Engineer: The target is the phosphate transport regulator: MAKFSIIPKEEKFFDLIEVSAANMVKAAEALKDLVENWGEIHEKVLKIVELEHAGDSVTHQIIAMLHRSFVTPFDREDIALLAHSMDDVVDFIHSAADYMLLYKVGQPGGRVRELAGIILEATKEVAAAAPKLRQKAGLKQLLEHCIEINRLENLADQAYRSALVELFEEYDMVDIIKWREIYDSMESATDRCEDVANVFEGVALKNA

The starting nanobody, numbered sequentially like the target, is: EVQLVESGGGLVQAGGSLRLSCVASGIILSSRDIAWYRQPPGNERDWVATINRDLLGYADSVKGRFTVSRDNAKNTLYLQMNSLEPEDTATYYCWDKNSDIWGQGTLVTVSS

Predicted structure:
Amino acid sequence: MAKFSIIPKEEKFFDLIEVSAANMVKAAEALKDLVENWGEIHEKVLKIVELEHAGDSVTHQIIAMLHRSFVTPFDREDIALLAHSMDDVVDFIHSAADYMLLYKVGQPGGRVRELAGIILEATKEVAAAAPKLRQKAGLKQLLEHCIEINRLENLADQAYRSALVELFEEYDMVDIIKWREIYDSMESATDRCEDVANVFEGVALKNA
Amino acid sequence: EVQLVESGGGLVQAGGSLRLSCVASGIILSSRDIAWYRQPPGNERDWVATINRDLLGYADSVKGRFTVSRDNAKNTLYLQMNSLEPEDTATYYCWDKNSDIWGQGTLVTVSS
């Protein structure tokens, strides 16, 4: 069956953004699975590596499309920033998982699982927000998603700070160094989700 | 200065095999996240395969047919491509993620 349709260029940008956001959710789900179902660590980290490179591919496609398009659905700078920020979320998810494998850490504690859950919820909010970009009437709902993403980032910051305190009180020096890097990467993932929200907010305000 | 040079491309009939090489200089491949990408005629570059230390990752479209390997003594990455299909026709590139440096590419054409 050979069914082909011409997809308008404007819709293609939105389609790719939504694909990138969906991939980000998959990466967060894989991280949560890794830390909650500790085992088969090599295979689970490999899944995250594959998702990170799939995300890189989508990002390259968005940027290539920007270079060859005369007209874009909203500011070129915002499209580029959105694509790179979503890619960064997945990069930090991958870094956290990679450090767990590289450093041969033991079973992740409750704070690691808590942070993985918040990352997943934040990525789900980004993925729910992304379709609102193509709808003029959806720009108000976009701002509501941004508020929730900011709340989730604040929760992650609180969990991160508590995790660092517990780490310095309860672990030896080698484990502190290992887990500090992992926590830093996880918190950075939520920071990048907040960056995505800031781009969404900018797009909503510019096009209101 | 990082340089990546691909070779081994050519014309092959469907069902055939080819092995591509990517020779690196300016980096040590065993410490890097290096990927194979391909660009079909008139299309975007698509991720094919990755080697990240000991982790070997593959796109779904090539799993079971393509194999990535590395020769550390020659600082060379290989892509063994088996059971080639016309849809595998593309220019193949290696890419070092850390430096964002691409090779020049090597053309693979799979005829029916």

Analyst: Every structure and binding outcome here is a computer prediction, not a measurement.

Engineer: The binder's T50, in CDR2, rests against target H53 and hydrogen-bonds to it. Before I order T50→N, does it hurt predicted binding?

Analyst: No, it helps, and this mutant becomes the running best. N50 keeps both interactions. Binder D33 now also leans on H53, while framework Y37 and D46 gain hydrogen bonds to target H60 and S57. The amide may let the whole face settle better.

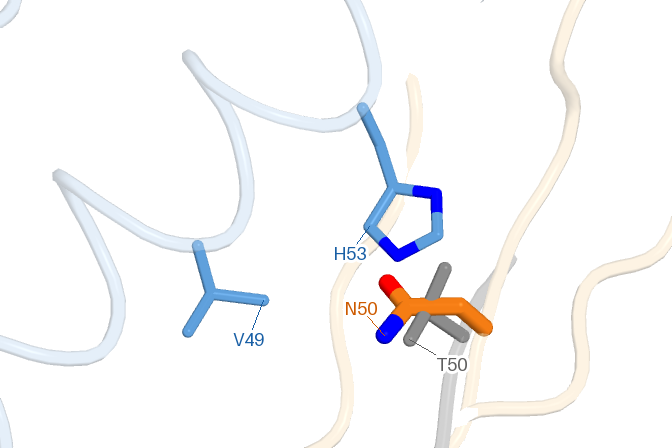
T50→N beside target V49 and H53, with the old side chain gray, the new one orange and target residues blue. Only one of the repeated predictions is pictured each time, with dashes for its possible hydrogen bonds; the text counts only contacts that most of the models share.

Engineer: D33, in CDR1, hydrogen-bonds to target H53 but sits near the like-charged target E52. What is your verdict on D33→F?

Analyst: Very unfavourable; predicted binding drops sharply, with no reliable placement of the binder. Phenylalanine removes the repulsion, but losing the hydrogen bond and adding bulk probably cost more.

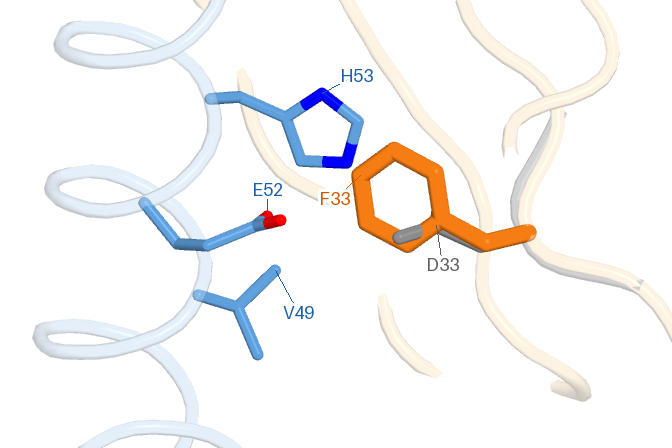
D33→F, overlaid on the earlier pose, near target E52 and H53.

Engineer: R53, in CDR2, forms a salt bridge with target D98. Would R53→N bind better or worse than the running best?

Analyst: Far worse, by prediction, and its position on the target becomes uncertain. Short, neutral asparagine cannot replace that charge pair.

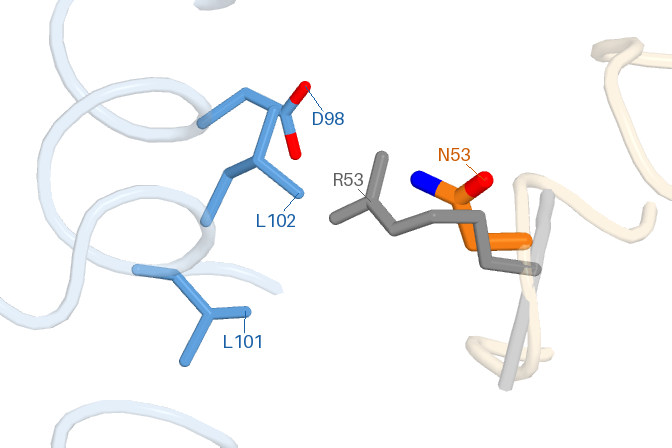
R53→N, overlaid on the earlier pose, near target D98, L101 and L102.

Engineer: In CDR2, L56 grazes target L46 and E50, and Y58's backbone hydrogen-bonds to E50. True or false: L56→A + Y58→R changes binding very little.

Analyst: False; predicted binding improves greatly, and both changes carry forward. A56 grazes only L46, and R58 keeps the backbone bond. Binder D33 and K97 lose their packing against target H53 and E52, respectively. Arginine may suit this acidic surface, or alanine may ease crowding, but no new contact explains the gain.

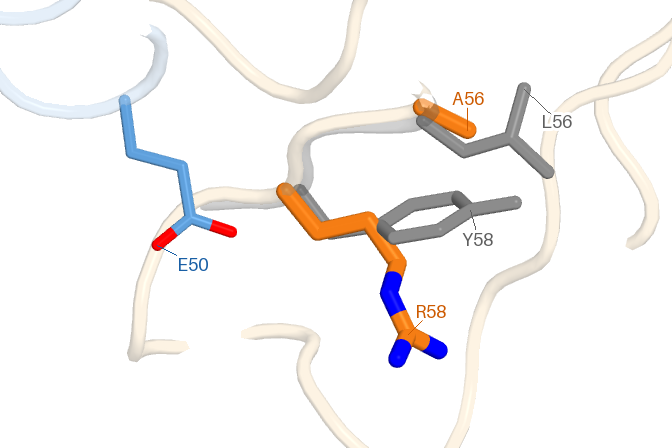
L56→A + Y58→R beside target E50.

Engineer: N50 holds target H53, and D100, in CDR3, brushes target H60. Does N50→D + D100→N hurt?

Analyst: Yes, predicted binding suffers badly, and no dependable complex emerges. Aspartate at 50 brings negative charge toward an acidic helix, a plausible cause, though D100→N may contribute.

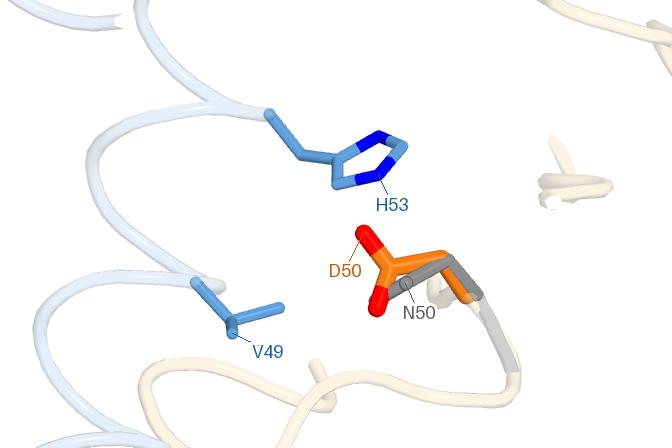
N50→D, overlaid on the earlier pose, near target V49 and H53.

Engineer: I28 and R32 in CDR1 and N52 in CDR2 have no lasting contact with the target. How do you judge I28→T + R32→H + N52→H?

Analyst: Favourable; predicted binding goes up, making this the running best. The new residues form no lasting contacts either, so the interface does not explain it. Loop shape might matter, but no single change can take credit.

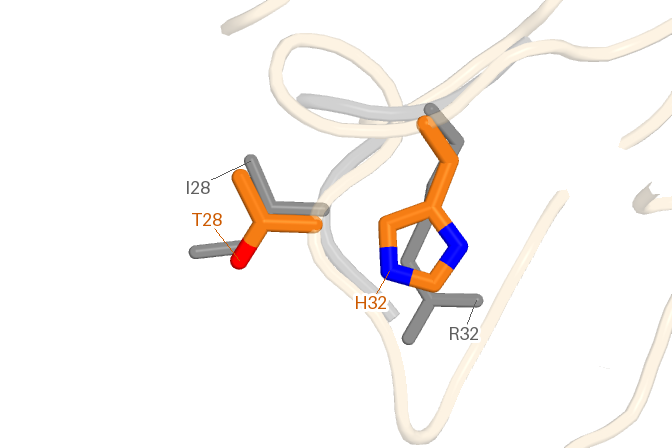
I28→T and R32→H, with no target residue close enough to draw.

Engineer: D100 now has no consistent target contact. Is D100→I better or worse than the running best?

Analyst: Worse, in the prediction. I100 finds no partner, and binder W95 loses its contact with target D56. A hydrophobic residue here may shift CDR3.

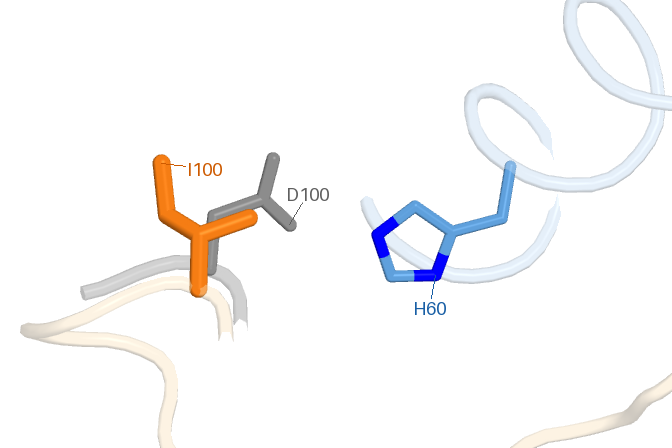
D100→I near target H60.

Engineer: In CDR2, D54 skims target H42, and G57 skims target L46 and E50. True or false: D54→E + G57→E makes little difference.

Analyst: False; predicted binding deteriorates severely, leaving the binder's placement in doubt. Replacing glycine adds bulk and negative charge near E50, which could be responsible, although the longer acid at 54 comes with it.

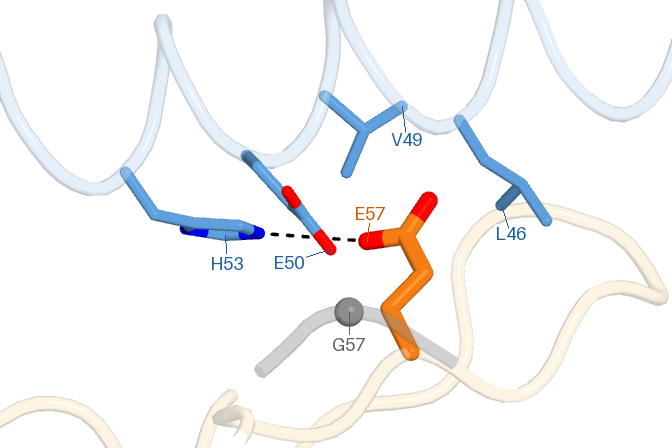
G57→E beside target L46, V49, E50 and H53.

Engineer: R53 pairs with target D98, and G57 lies lightly against target L46 and E50. Would R53→I + G57→Q harm binding?

Analyst: Yes, heavily, by prediction, with no trustworthy docking. Isoleucine cannot form the salt bridge, and losing R53 alone was already costly. That leaves open whether glutamine fits at 57.

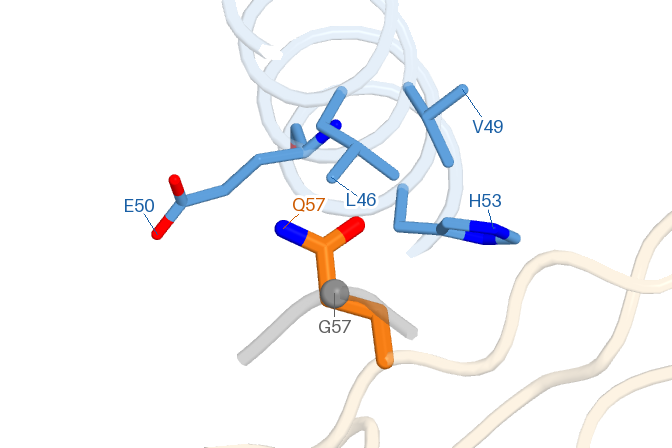
G57→Q beside target L46, V49, E50 and H53.

Engineer: N50 bonds to target H53, while D54 and A56 just reach target H42 and L46. Your verdict on N50→T + D54→S + A56→L?

Analyst: Strongly unfavourable; predicted binding falls. T50 touches H53 without the hydrogen bond, S54 loses touch with the target, and L56 grazes target L46 and E50. Binder H52 gains contact with target H94, but framework R45 loses its backbone bond to target Q61. The lost bonds may matter, and two of these changes undo parts of earlier gains.

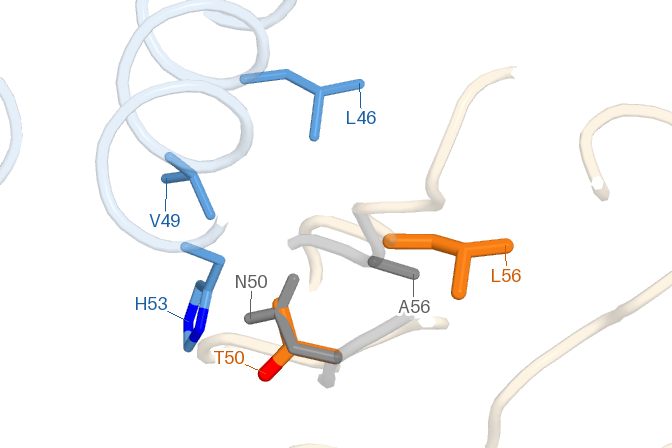
N50→T and A56→L beside target L46, V49 and H53.

Engineer: L55, in CDR2, nestles among target H42, L46 and L101. With N50 on target H53 and D54 at the edge of H42, is N50→T + D54→T + L55→F better or worse?

Analyst: Much worse, as modelled, and no convincing arrangement appears. Phenylalanine may be too large for leucine's hydrophobic niche, but the other changes could share the blame.

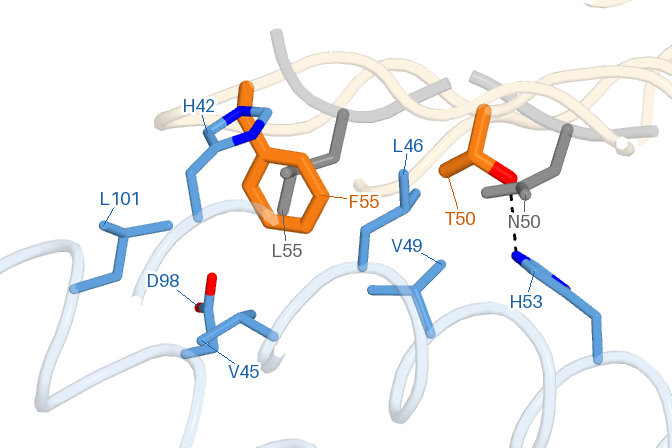
L55→F and N50→T among target H42, L46, H53 and L101.

Engineer: D33 bonds to target H53, and L55 fills that niche. True or false: D33→I + L55→V barely alters binding.

Analyst: False; predicted binding drops steeply, and the complex is poorly defined. Isoleucine cannot make the side-chain hydrogen bond, and valine may be too short to fill the niche. Either could suffice.

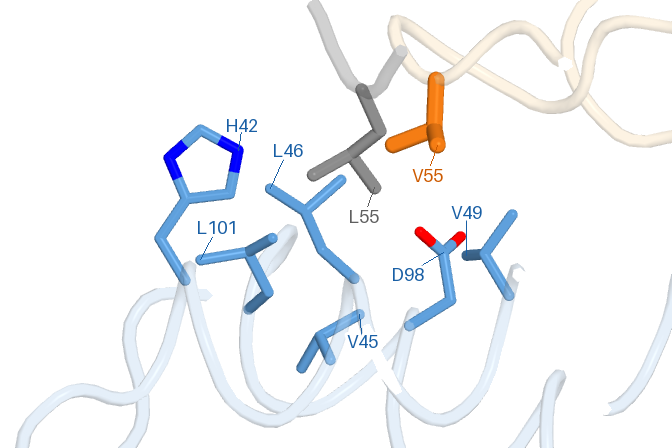
L55→V among target H42, V45, L46 and L101.

Engineer: D33 bonds to target H53, and R58's backbone to target E50. Does D33→T + R58→N cost anything?

Analyst: Yes, predicted binding suffers greatly, with no secure fit. Threonine may not reproduce aspartate's bonding geometry. Asparagine could keep a backbone bond, but gives up positive charge near E50. The two effects cannot be separated.

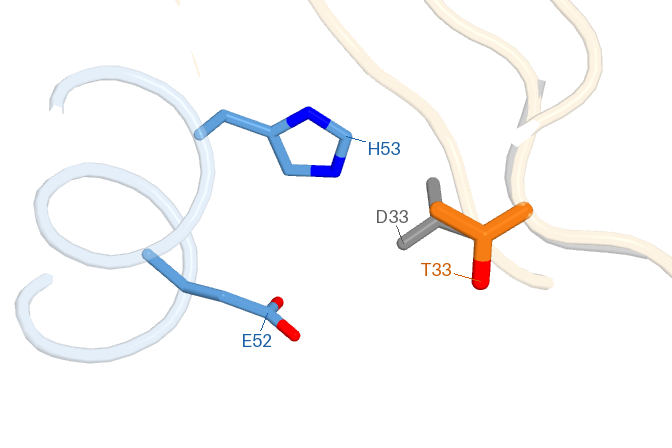
D33→T, overlaid on the earlier pose, near target E52 and H53.

Engineer: R53 bridges to target D98, and D54 brushes target H42. What verdict does R53→E + D54→S get?

Analyst: Very unfavourable; predicted binding goes far down. E53 faces D98 with a like charge, S54 still brushes H42, and binder L55 loses contact with target L46. Turning attraction into repulsion is the likely cause, consistent with the other replacements of R53.

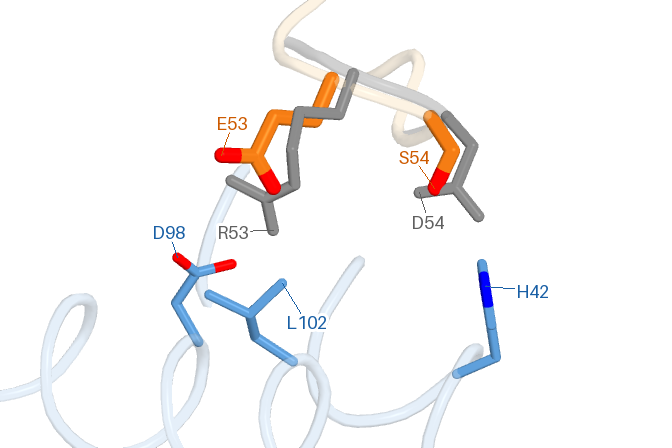
R53→E + D54→S near target H42, D98 and L102.

Engineer: K97, in CDR3, forms salt bridges with target E52, D56 and D91. Would K97→M bind better or worse than the running best?

Analyst: Far worse, by prediction, and the binder has no clear seat. Methionine has similar length but no charge, so this acidic cluster probably needs a positive partner.

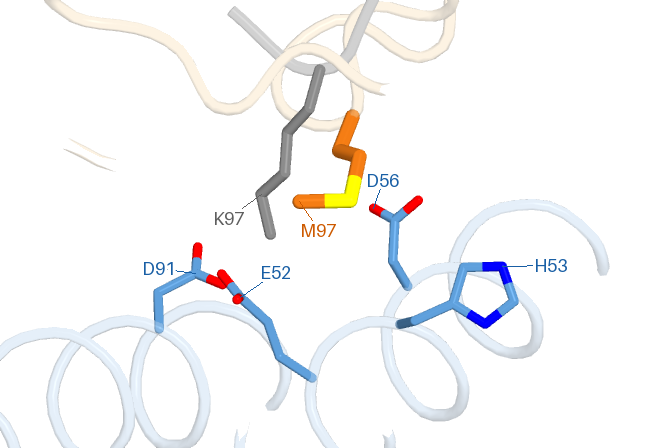
K97→M beside target E52, H53, D56 and D91.

Engineer: N50 still lies against target H53 and bonds to it. True or false: N50→T alone changes binding very little.

Analyst: False; predicted binding deteriorates. T50 keeps both interactions, and binder H52 even gains a hydrogen bond to target D98, so the contacts do not explain the loss. Still, asparagine outperforms threonine in both backgrounds, perhaps through better geometry.

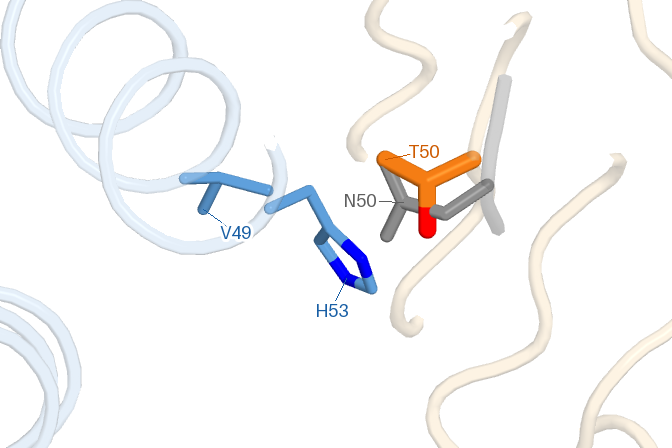
N50→T beside target V49 and H53.

Engineer: D33 bonds to target H53, A35 in CDR1 grazes it, and D54 grazes target H42. Would D33→N + A35→E + D54→E hurt?

Analyst: Yes, the predicted loss is large, and the binding arrangement is unresolved. Asparagine can still hydrogen-bond, but E35 adds bulk and negative charge near target E52 and D56. That is a plausible problem, though no change is isolated.

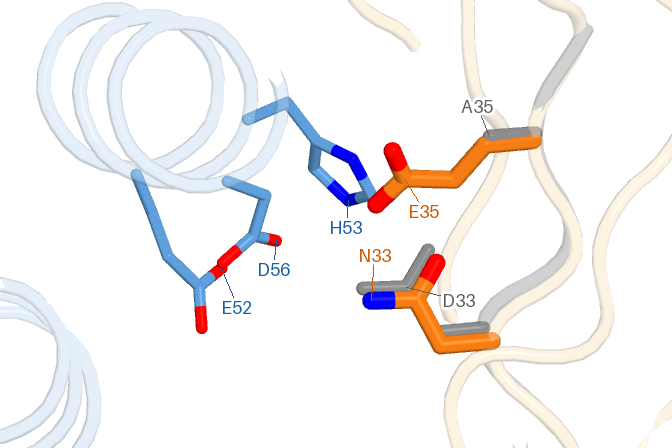
D33→N and A35→E, overlaid on the earlier pose, near target E52, H53 and D56.

Engineer: Which design comes out best overall?

Analyst: The mutant carrying I28→T + R32→H + T50→N + N52→H + L56→A + Y58→R. It is predicted to bind far better than the start, with a confidently modelled interface: EVQLVESGGGLVQAGGSLRLSCVASGITLSSHDIAWYRQPPGNERDWVANIHRDLAGRADSVKGRFTVSRDNAKNTLYLQMNSLEPEDTATYYCWDKNSDIWGQGTLVTVSS

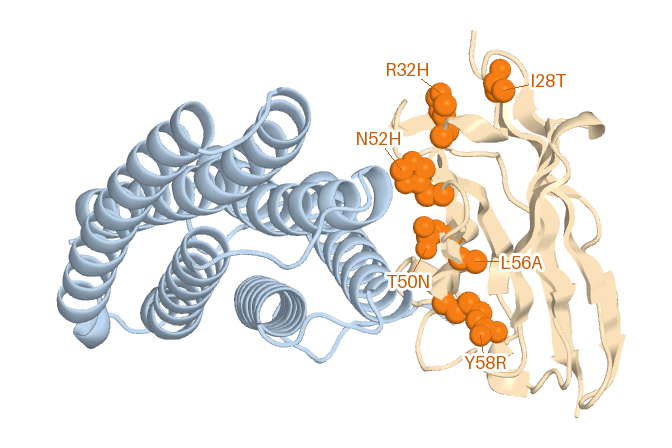
The final complex, with the target pale blue, the binder pale orange and side chains that differ from the start as orange spheres.

Engineer: What does this target want from a binder?

Analyst: The predictions favor positive charges facing its acidic helices: binder R53 at target D98, and K97 at E52, D56 and D91. Around target H53 they favor compact hydrogen-bonding side chains, namely binder D33 and N50. Leucine at 55 appears to suit the niche of target H42, L46 and L101, and A56 with R58 is favored as a pair.

The rest of the modelled interface is untested by changes. Binder Y37, W47, W95 and W102 lay aromatic rings along the target helix from E50 to H60, while binder E44 and K63 pair with target R68 and E50.

The predictions argue against removing the charge of R53 or K97, or putting hydrophobic residues at 33 or 100. With less certainty, since those changes came in combinations, avoid resizing L55, enlarging G57, or adding acids at 35, 50 or 57.